# Nanobody variants against a bacterial MORN repeat-containing protein

The target, a bacterial MORN repeat-containing protein: MDWLWTWSGTYFGYREGDNLWTYDGRHVGRFTGTDVFACDGAYLGELIGDNRLITDRAKLGWRQDGFTPFETRIVYACCADYIGYEMDAGYEDFPAPKALTAKHNRERAARRYRTREQADAAVF

The starting nanobody, numbered straight along its chain: EVKLVESGGGLVQPGGSLRLSCAASGSRSRPYRMGWYRQTPGKQRDLVADITAFGKTNYGDSVKGRFTISRDNTKNTVYLQMNSLKPEDTAVYYCYGQFSERTGYWGQGTQVTVSS

Every structure and outcome here comes from prediction, with no affinity measured.

## 1. R30→T and F54→Y

We begin with R30→T in the binder's CDR1 and F54→Y in CDR2, and the variant is predicted to badly underperform the starting design, our incumbent. It has no reliable pose, so look at what it gives up. R30 forms a salt bridge with target E46 and a hydrogen bond to Y91, and threonine is short and uncharged. F54 nestles against target W7, I48, I54, D88 and Y91, where an added hydroxyl may fit poorly. Either change could be responsible.

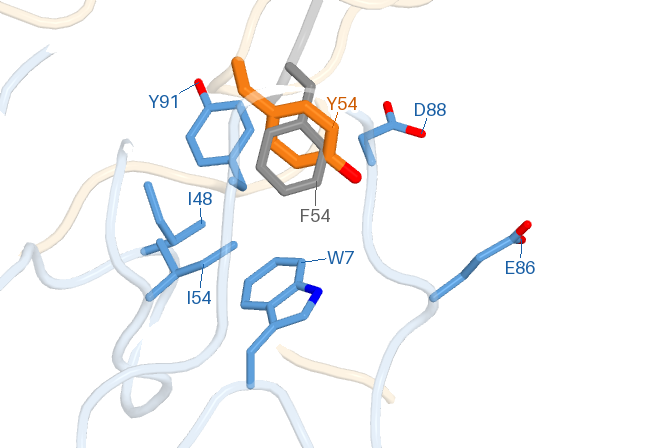
F54→Y beside target W7, I48, I54, D88 and Y91, with the old side chain gray, the new one orange and target residues blue. Each close-up shows one of several predicted models, with close polar atoms joined by dashes; only those that persist from model to model count as bonds in the text.

## 2. F99→M and E101→L

Now to CDR3, where the predicted effect of F99→M and E101→L on binding is detrimental. In the incumbent, F99 rests on target G49 and makes a backbone hydrogen bond with D50, while E101 lies against target Y85 and bonds to it through the backbone. The variant trades away a ring and a charge, and with no settled pose we cannot tell which matters more.

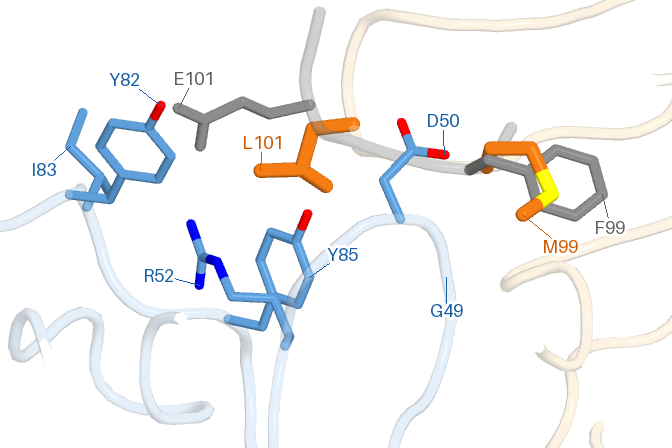
F99→M and E101→L near target G49, D50, R52 and Y85.

## 3. F99→Y and E101→P

Applied to the incumbent, F99→Y with E101→P is expected to disfavor binding. Tyrosine keeps the ring that covers target G49. Proline, though, removes a charge and a backbone NH, and constrains the loop beside target Y85. That makes it the likelier culprit, although the placement is too uncertain to confirm this.

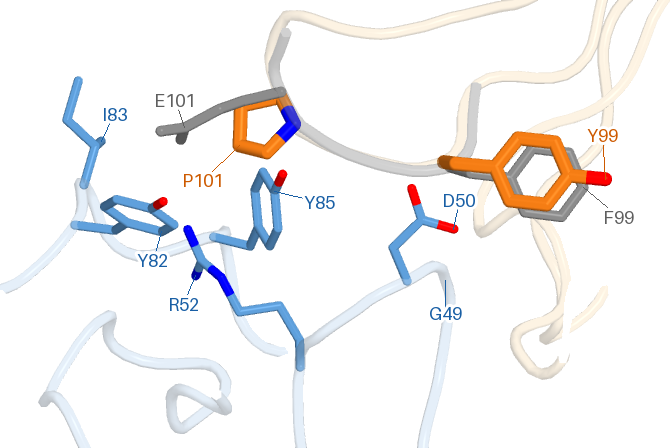
F99→Y and E101→P overlaid on the earlier design's pose, near target G49, D50, R52 and Y85.

## 4. A53→N and S100→R

Against this target, A53→N in CDR2 with S100→R in CDR3 makes for a much worse binder in the model. Both original side chains are small: A53 sits against target I48, and S100 just grazes target D50, N51 and Y85. Larger, polar replacements may crowd these spots, but no dependable pose emerges to show it.

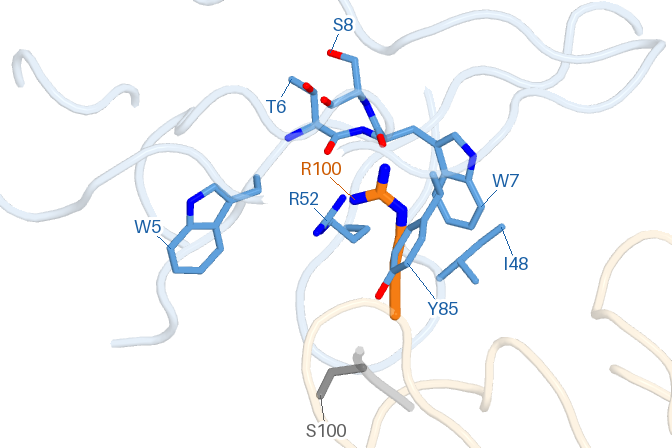
S100→R overlaid on the earlier design's pose, near target W7, I48, R52 and Y85.

## 5. P31→N

The short version for P31→N: binding is predicted to be far worse. This CDR1 proline only brushes target I48, so its contacts hardly explain why the variant loses a clear pose. Perhaps its rigid ring shapes the loop that presents the binder's R30 and Y32.

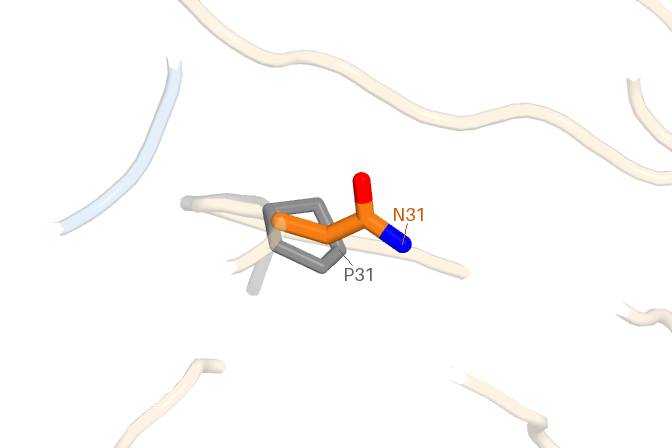
P31→N overlaid on the earlier design's pose, with no target residue near enough to draw.

## 6. S100→A and T103→S

Next we assess S100→A and T103→S in CDR3, and the variant is predicted to perform like the incumbent. A100 still skims target D50, while S103 gives up threonine's faint touch on that residue. Elsewhere, binder R28 and R30 pick up backbone hydrogen bonds to target R15 and L47, and E101 stops packing on target Y85. These small shifts appear to cancel, so the incumbent stays.

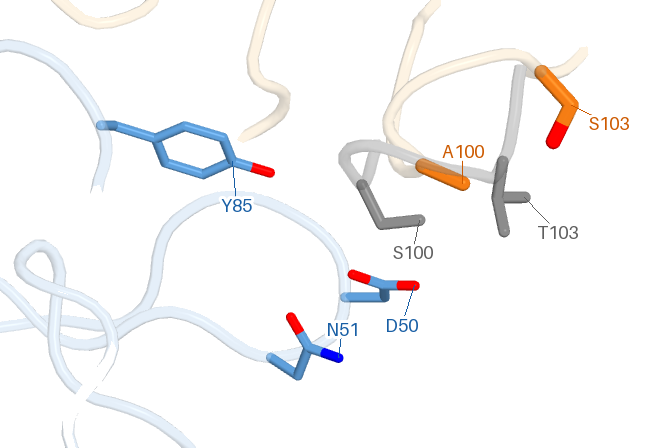
S100→A and T103→S beside target D50, N51 and Y85.

## 7. P31→E and A53→S

The computed effect of P31→E and A53→S on binding is strongly detrimental. Both binder positions border target I48, and both become more polar, which may suit that greasy neighbor poorly. The variant cannot be placed with confidence. Since replacing the proline alone is already costly, we learn little about serine at 53.

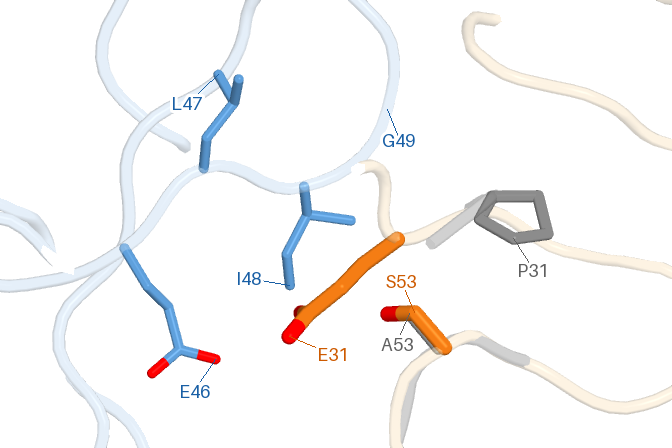
P31→E and A53→S overlaid on the earlier design's pose, near target E46, L47, I48 and G49.

## 8. Y32→I

Applied to the incumbent, Y32→I in CDR1 is predicted to strongly favor binding, and this variant takes over. The tyrosine touches target W7, I48, G49, R52 and Y85, and hydrogen-bonds to N51. Isoleucine keeps only W7 and Y85.

Notice that the design improves while contacts disappear, so they alone do not explain the gain. One reading is that a compact hydrophobic group fits between those two aromatic residues more comfortably than a long ring with a hydroxyl to satisfy.

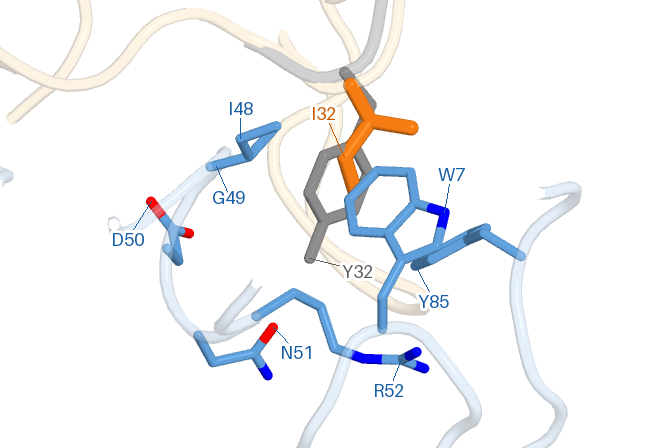
Y32→I among target W7, I48, G49, N51, R52 and Y85.

## 9. R30→L and P31→W

With I32 carried forward, R30→L and P31→W make for a far worse predicted binder, with no trustworthy pose. Leucine cannot reproduce arginine's salt bridge to target E46 or its hydrogen bond to Y91. Tryptophan puts a bulky group where the proline may be bracing CDR1. Either loss could be enough.

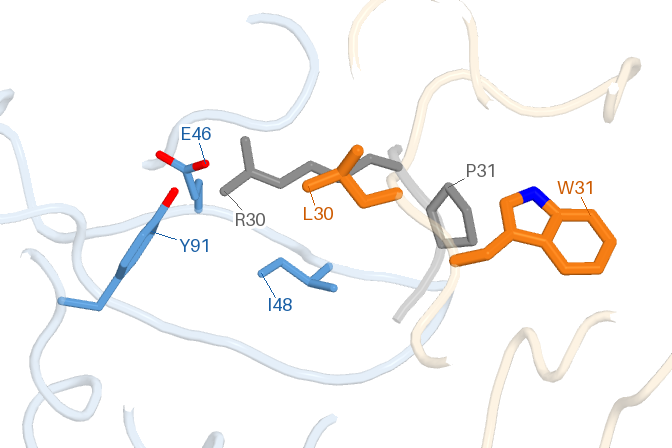
R30→L and P31→W near target E46, I48 and Y91.

## 10. F99→T

The short version for F99→T: expect much worse binding. Threonine keeps the backbone hydrogen bond with target D50 and even adds another bond to it, but no longer covers G49. The damage spreads, too: binder I32 loses target W7 and Y85, and E101 loses a salt bridge it makes with target R52 in the incumbent. New backbone bonds from binder R28 and R30 do not compensate. Glycine leaves an exposed patch of backbone, and a flat ring lying there may help seat the whole binder.

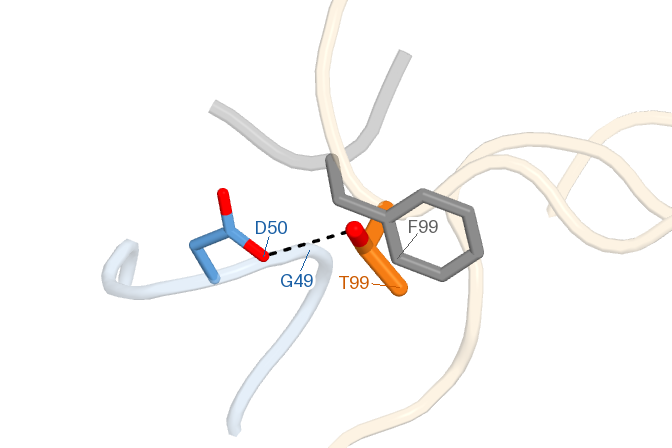
F99→T beside target G49 and D50.

## 11. F54→L and G104→H

We assess F54→L in CDR2 with G104→H in CDR3; the variant outperforms the incumbent in the prediction, and both changes carry forward. Leucine retains target W7, I54, D88 and Y91, and exchanges I48 for M87. Binder K56 now packs on target E86 and D88, and binder Q98 gains a hydrogen bond to target Y85.

Leucine may let CDR2 settle more snugly into this largely hydrophobic patch. Position 104 has no lasting target contact before or after, but histidine could act through the loop's shape, so the credit stays with the pair.

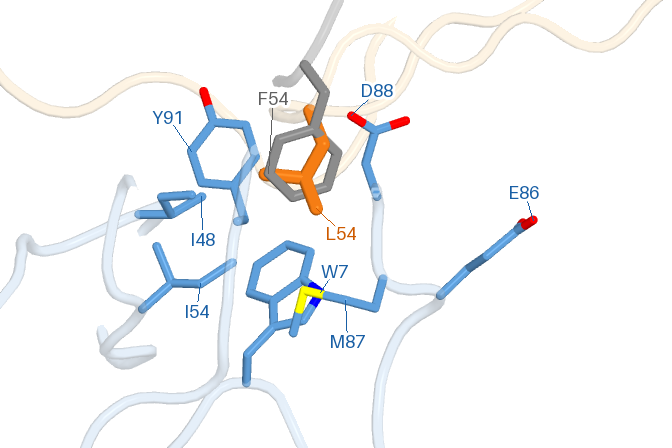
F54→L among target W7, I48, I54, M87, D88 and Y91.

## 12. R30→V and S100→H

The modelled effect of R30→V and S100→H on binding is severely detrimental. Valine preserves the backbone hydrogen bond with target G49 but loses E46, I48 and Y91. Histidine keeps the contact with target D50 and adds packing and a hydrogen bond with N51, while binder T103 loses its bond to D50. Histidine's new contacts seem a poor exchange for arginine's, though its bulk may also carry a cost.

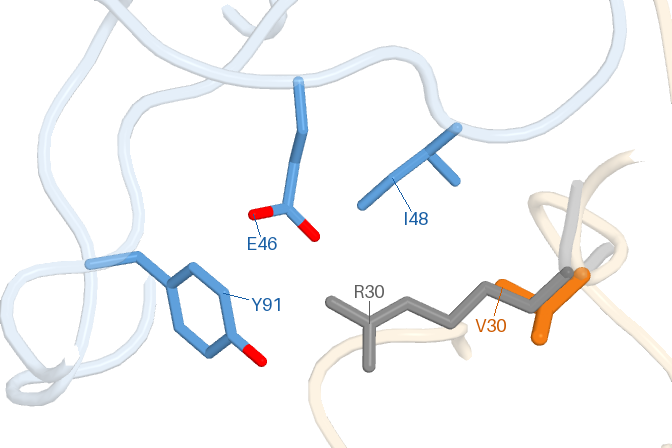
R30→V near target E46, I48 and Y91.

## 13. S100→G

Applied to the incumbent, S100→G is predicted to be binding-neutral. Serine packs on target D50; glycine makes only glancing contact with D50 and Y85, and binder T103 now leans on D50. The serine side chain apparently contributes little. We keep the incumbent.

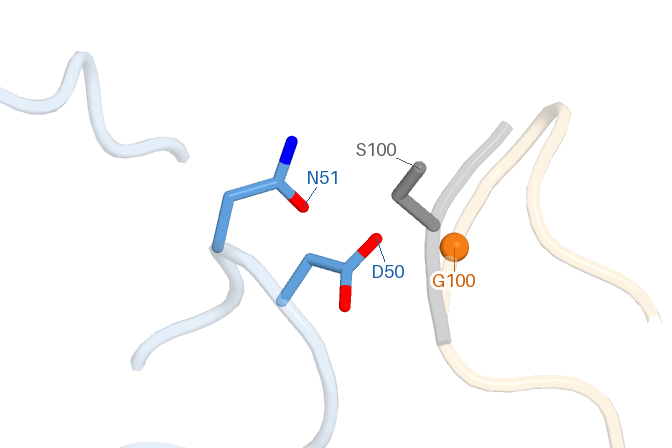
S100→G beside target D50 and N51.

## 14. K56→I and F99→Y

Against the target, K56→I in CDR2 with F99→Y in CDR3 makes for a better predicted binder, and the new incumbent. Isoleucine gives up lysine's salt bridge with target D88 yet still packs on E86 and D88. Tyrosine does what phenylalanine does, covering target G49 and bonding to D50 through the backbone. Binder R28 also no longer sits close to the like-charged target R15.

An exposed salt bridge can be worth little, so packing may be what counts at 56, but we cannot separate the two changes. Tyrosine's acceptability here does point toward proline as the trouble in variant 3.

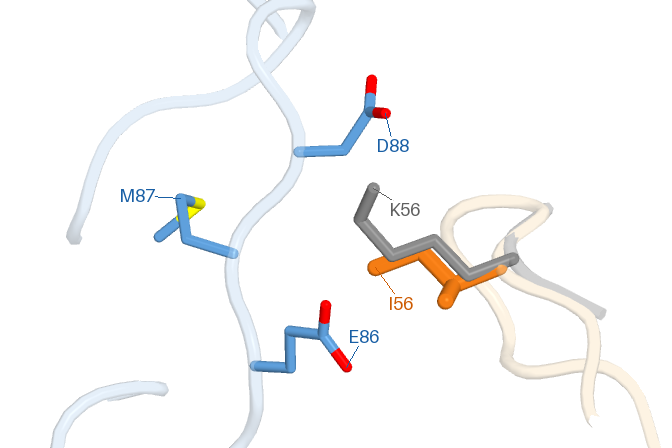
K56→I beside target E86, M87 and D88.

## 15. R30→W and L54→I

The short version for R30→W with L54→I: far worse binding is predicted. Tryptophan is large, but offers no positive charge to target E46. Isoleucine branches closer to the backbone than leucine and may fit differently against target W7, M87 and Y91. Without a credible pose, and with arginine removed too, that second idea stays open.

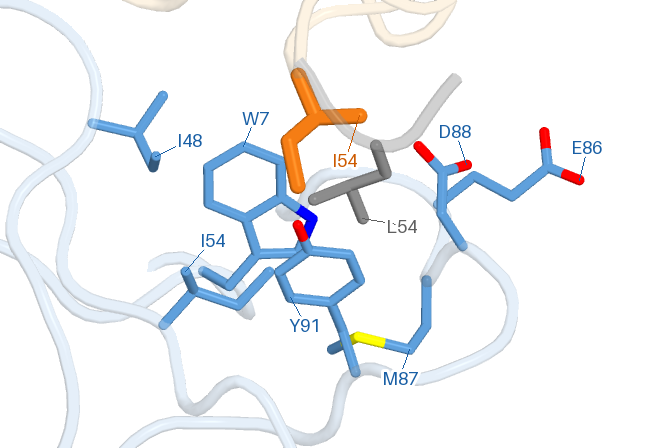
The binder's L54→I among target W7, I54, M87, D88 and Y91.

## 16. R30→N and S100→Q

We assess R30→N and S100→Q, and the variant is computed to fall far short of the incumbent. Asparagine holds the backbone bond with target G49 but loses the links to E46 and Y91. Glutamine replaces serine's light contacts with a hydrogen bond to target D50, and binder I32 gains packing on target I48, without rescuing the result. Polarity alone seems insufficient at 30; reach and charge probably matter.

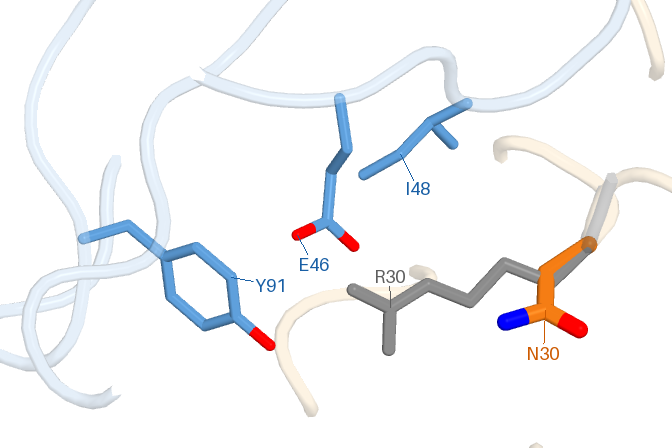
R30→N near target E46, I48 and Y91.

## 17. I32→V and S100→R

The predicted effect of I32→V and S100→R on binding is heavily detrimental, and the pose is unresolved. Valine, one carbon shorter, may fill the space by target W7 and Y85 less well. Arginine brings bulk where serine scarcely meets target D50, N51 and Y85, and brings positive charge near target R52. It also appears in variant 4, which raises suspicion without isolating it.

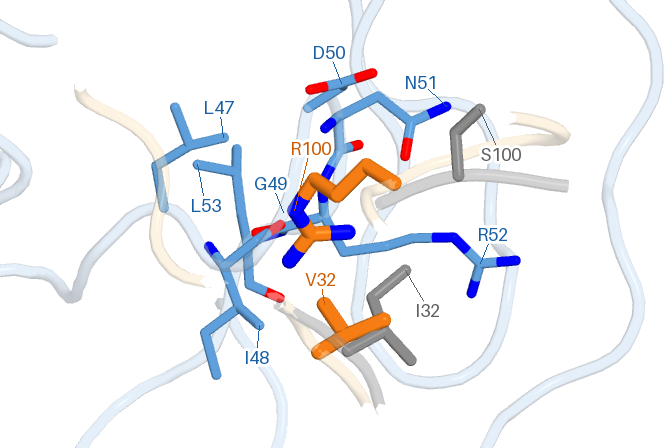
I32→V and S100→R overlaid on the earlier design's pose, near target I48, D50, N51 and R52.

## 18. E101→L

Applied to the incumbent, E101→L is expected to sharply disfavor binding. Here the glutamate forms a salt bridge with target R52, packs on Y82 and hydrogen-bonds to Y85. Leucine is similar in size but has no charge or polar group, and the variant has no convincing pose. Because this change stands alone, it argues that the carboxylate matters, consistent with variants 2 and 3.

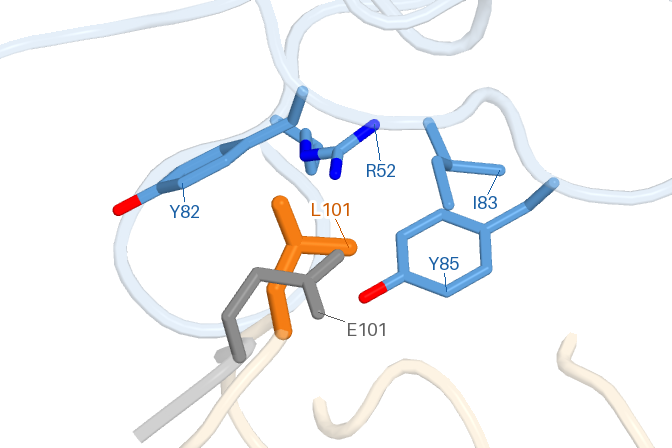
E101→L overlaid on the earlier design's pose, near target R52, Y82, I83 and Y85.

## What this target wants

The best design is variant 14, carrying Y32→I, F54→L, K56→I, F99→Y and G104→H. Its modelled interface is confident, and it is predicted to bind far better than the starting nanobody.

Its sequence: EVKLVESGGGLVQPGGSLRLSCAASGSRSRPIRMGWYRQTPGKQRDLVADITALGITNYGDSVKGRFTISRDNTKNTVYLQMNSLKPEDTAVYYCYGQYSERTHYWGQGTQVTVSS

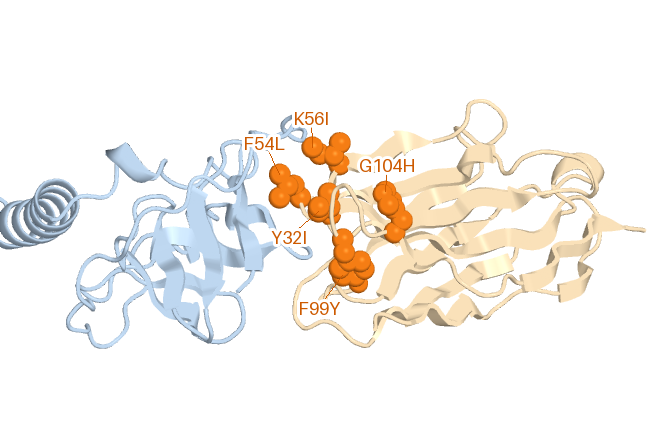
The whole final complex, with the target pale blue, the binder pale orange and side chains that differ from the start as orange spheres.

The predictions favor two charged anchors on the binder: R30 reaching target E46 and Y91, and E101 reaching target R52 and Y85. Every variant replacing either fares worse, although R30 is never changed alone.

They also favor compact hydrophobic side chains. Isoleucine at binder position 32, against target W7 and Y85, is the clearest single gain. Leucine at 54, against target W7, I54, M87 and Y91, and isoleucine at 56, against target E86 and D88, each succeed as part of a pair. Position 99 appears to need an aromatic ring over target G49, while the binder's S29, R30 and Y99 bond to the backbone of target G49 and D50, and Q98 bonds to target Y85.

Finally, the predictions favor keeping P31 and, more tentatively, alanine at 53 and a small residue at 100. Avoid giving up an anchor or the ring at 99 for an extra hydrogen bond: in these models, more contacts need not mean better binding.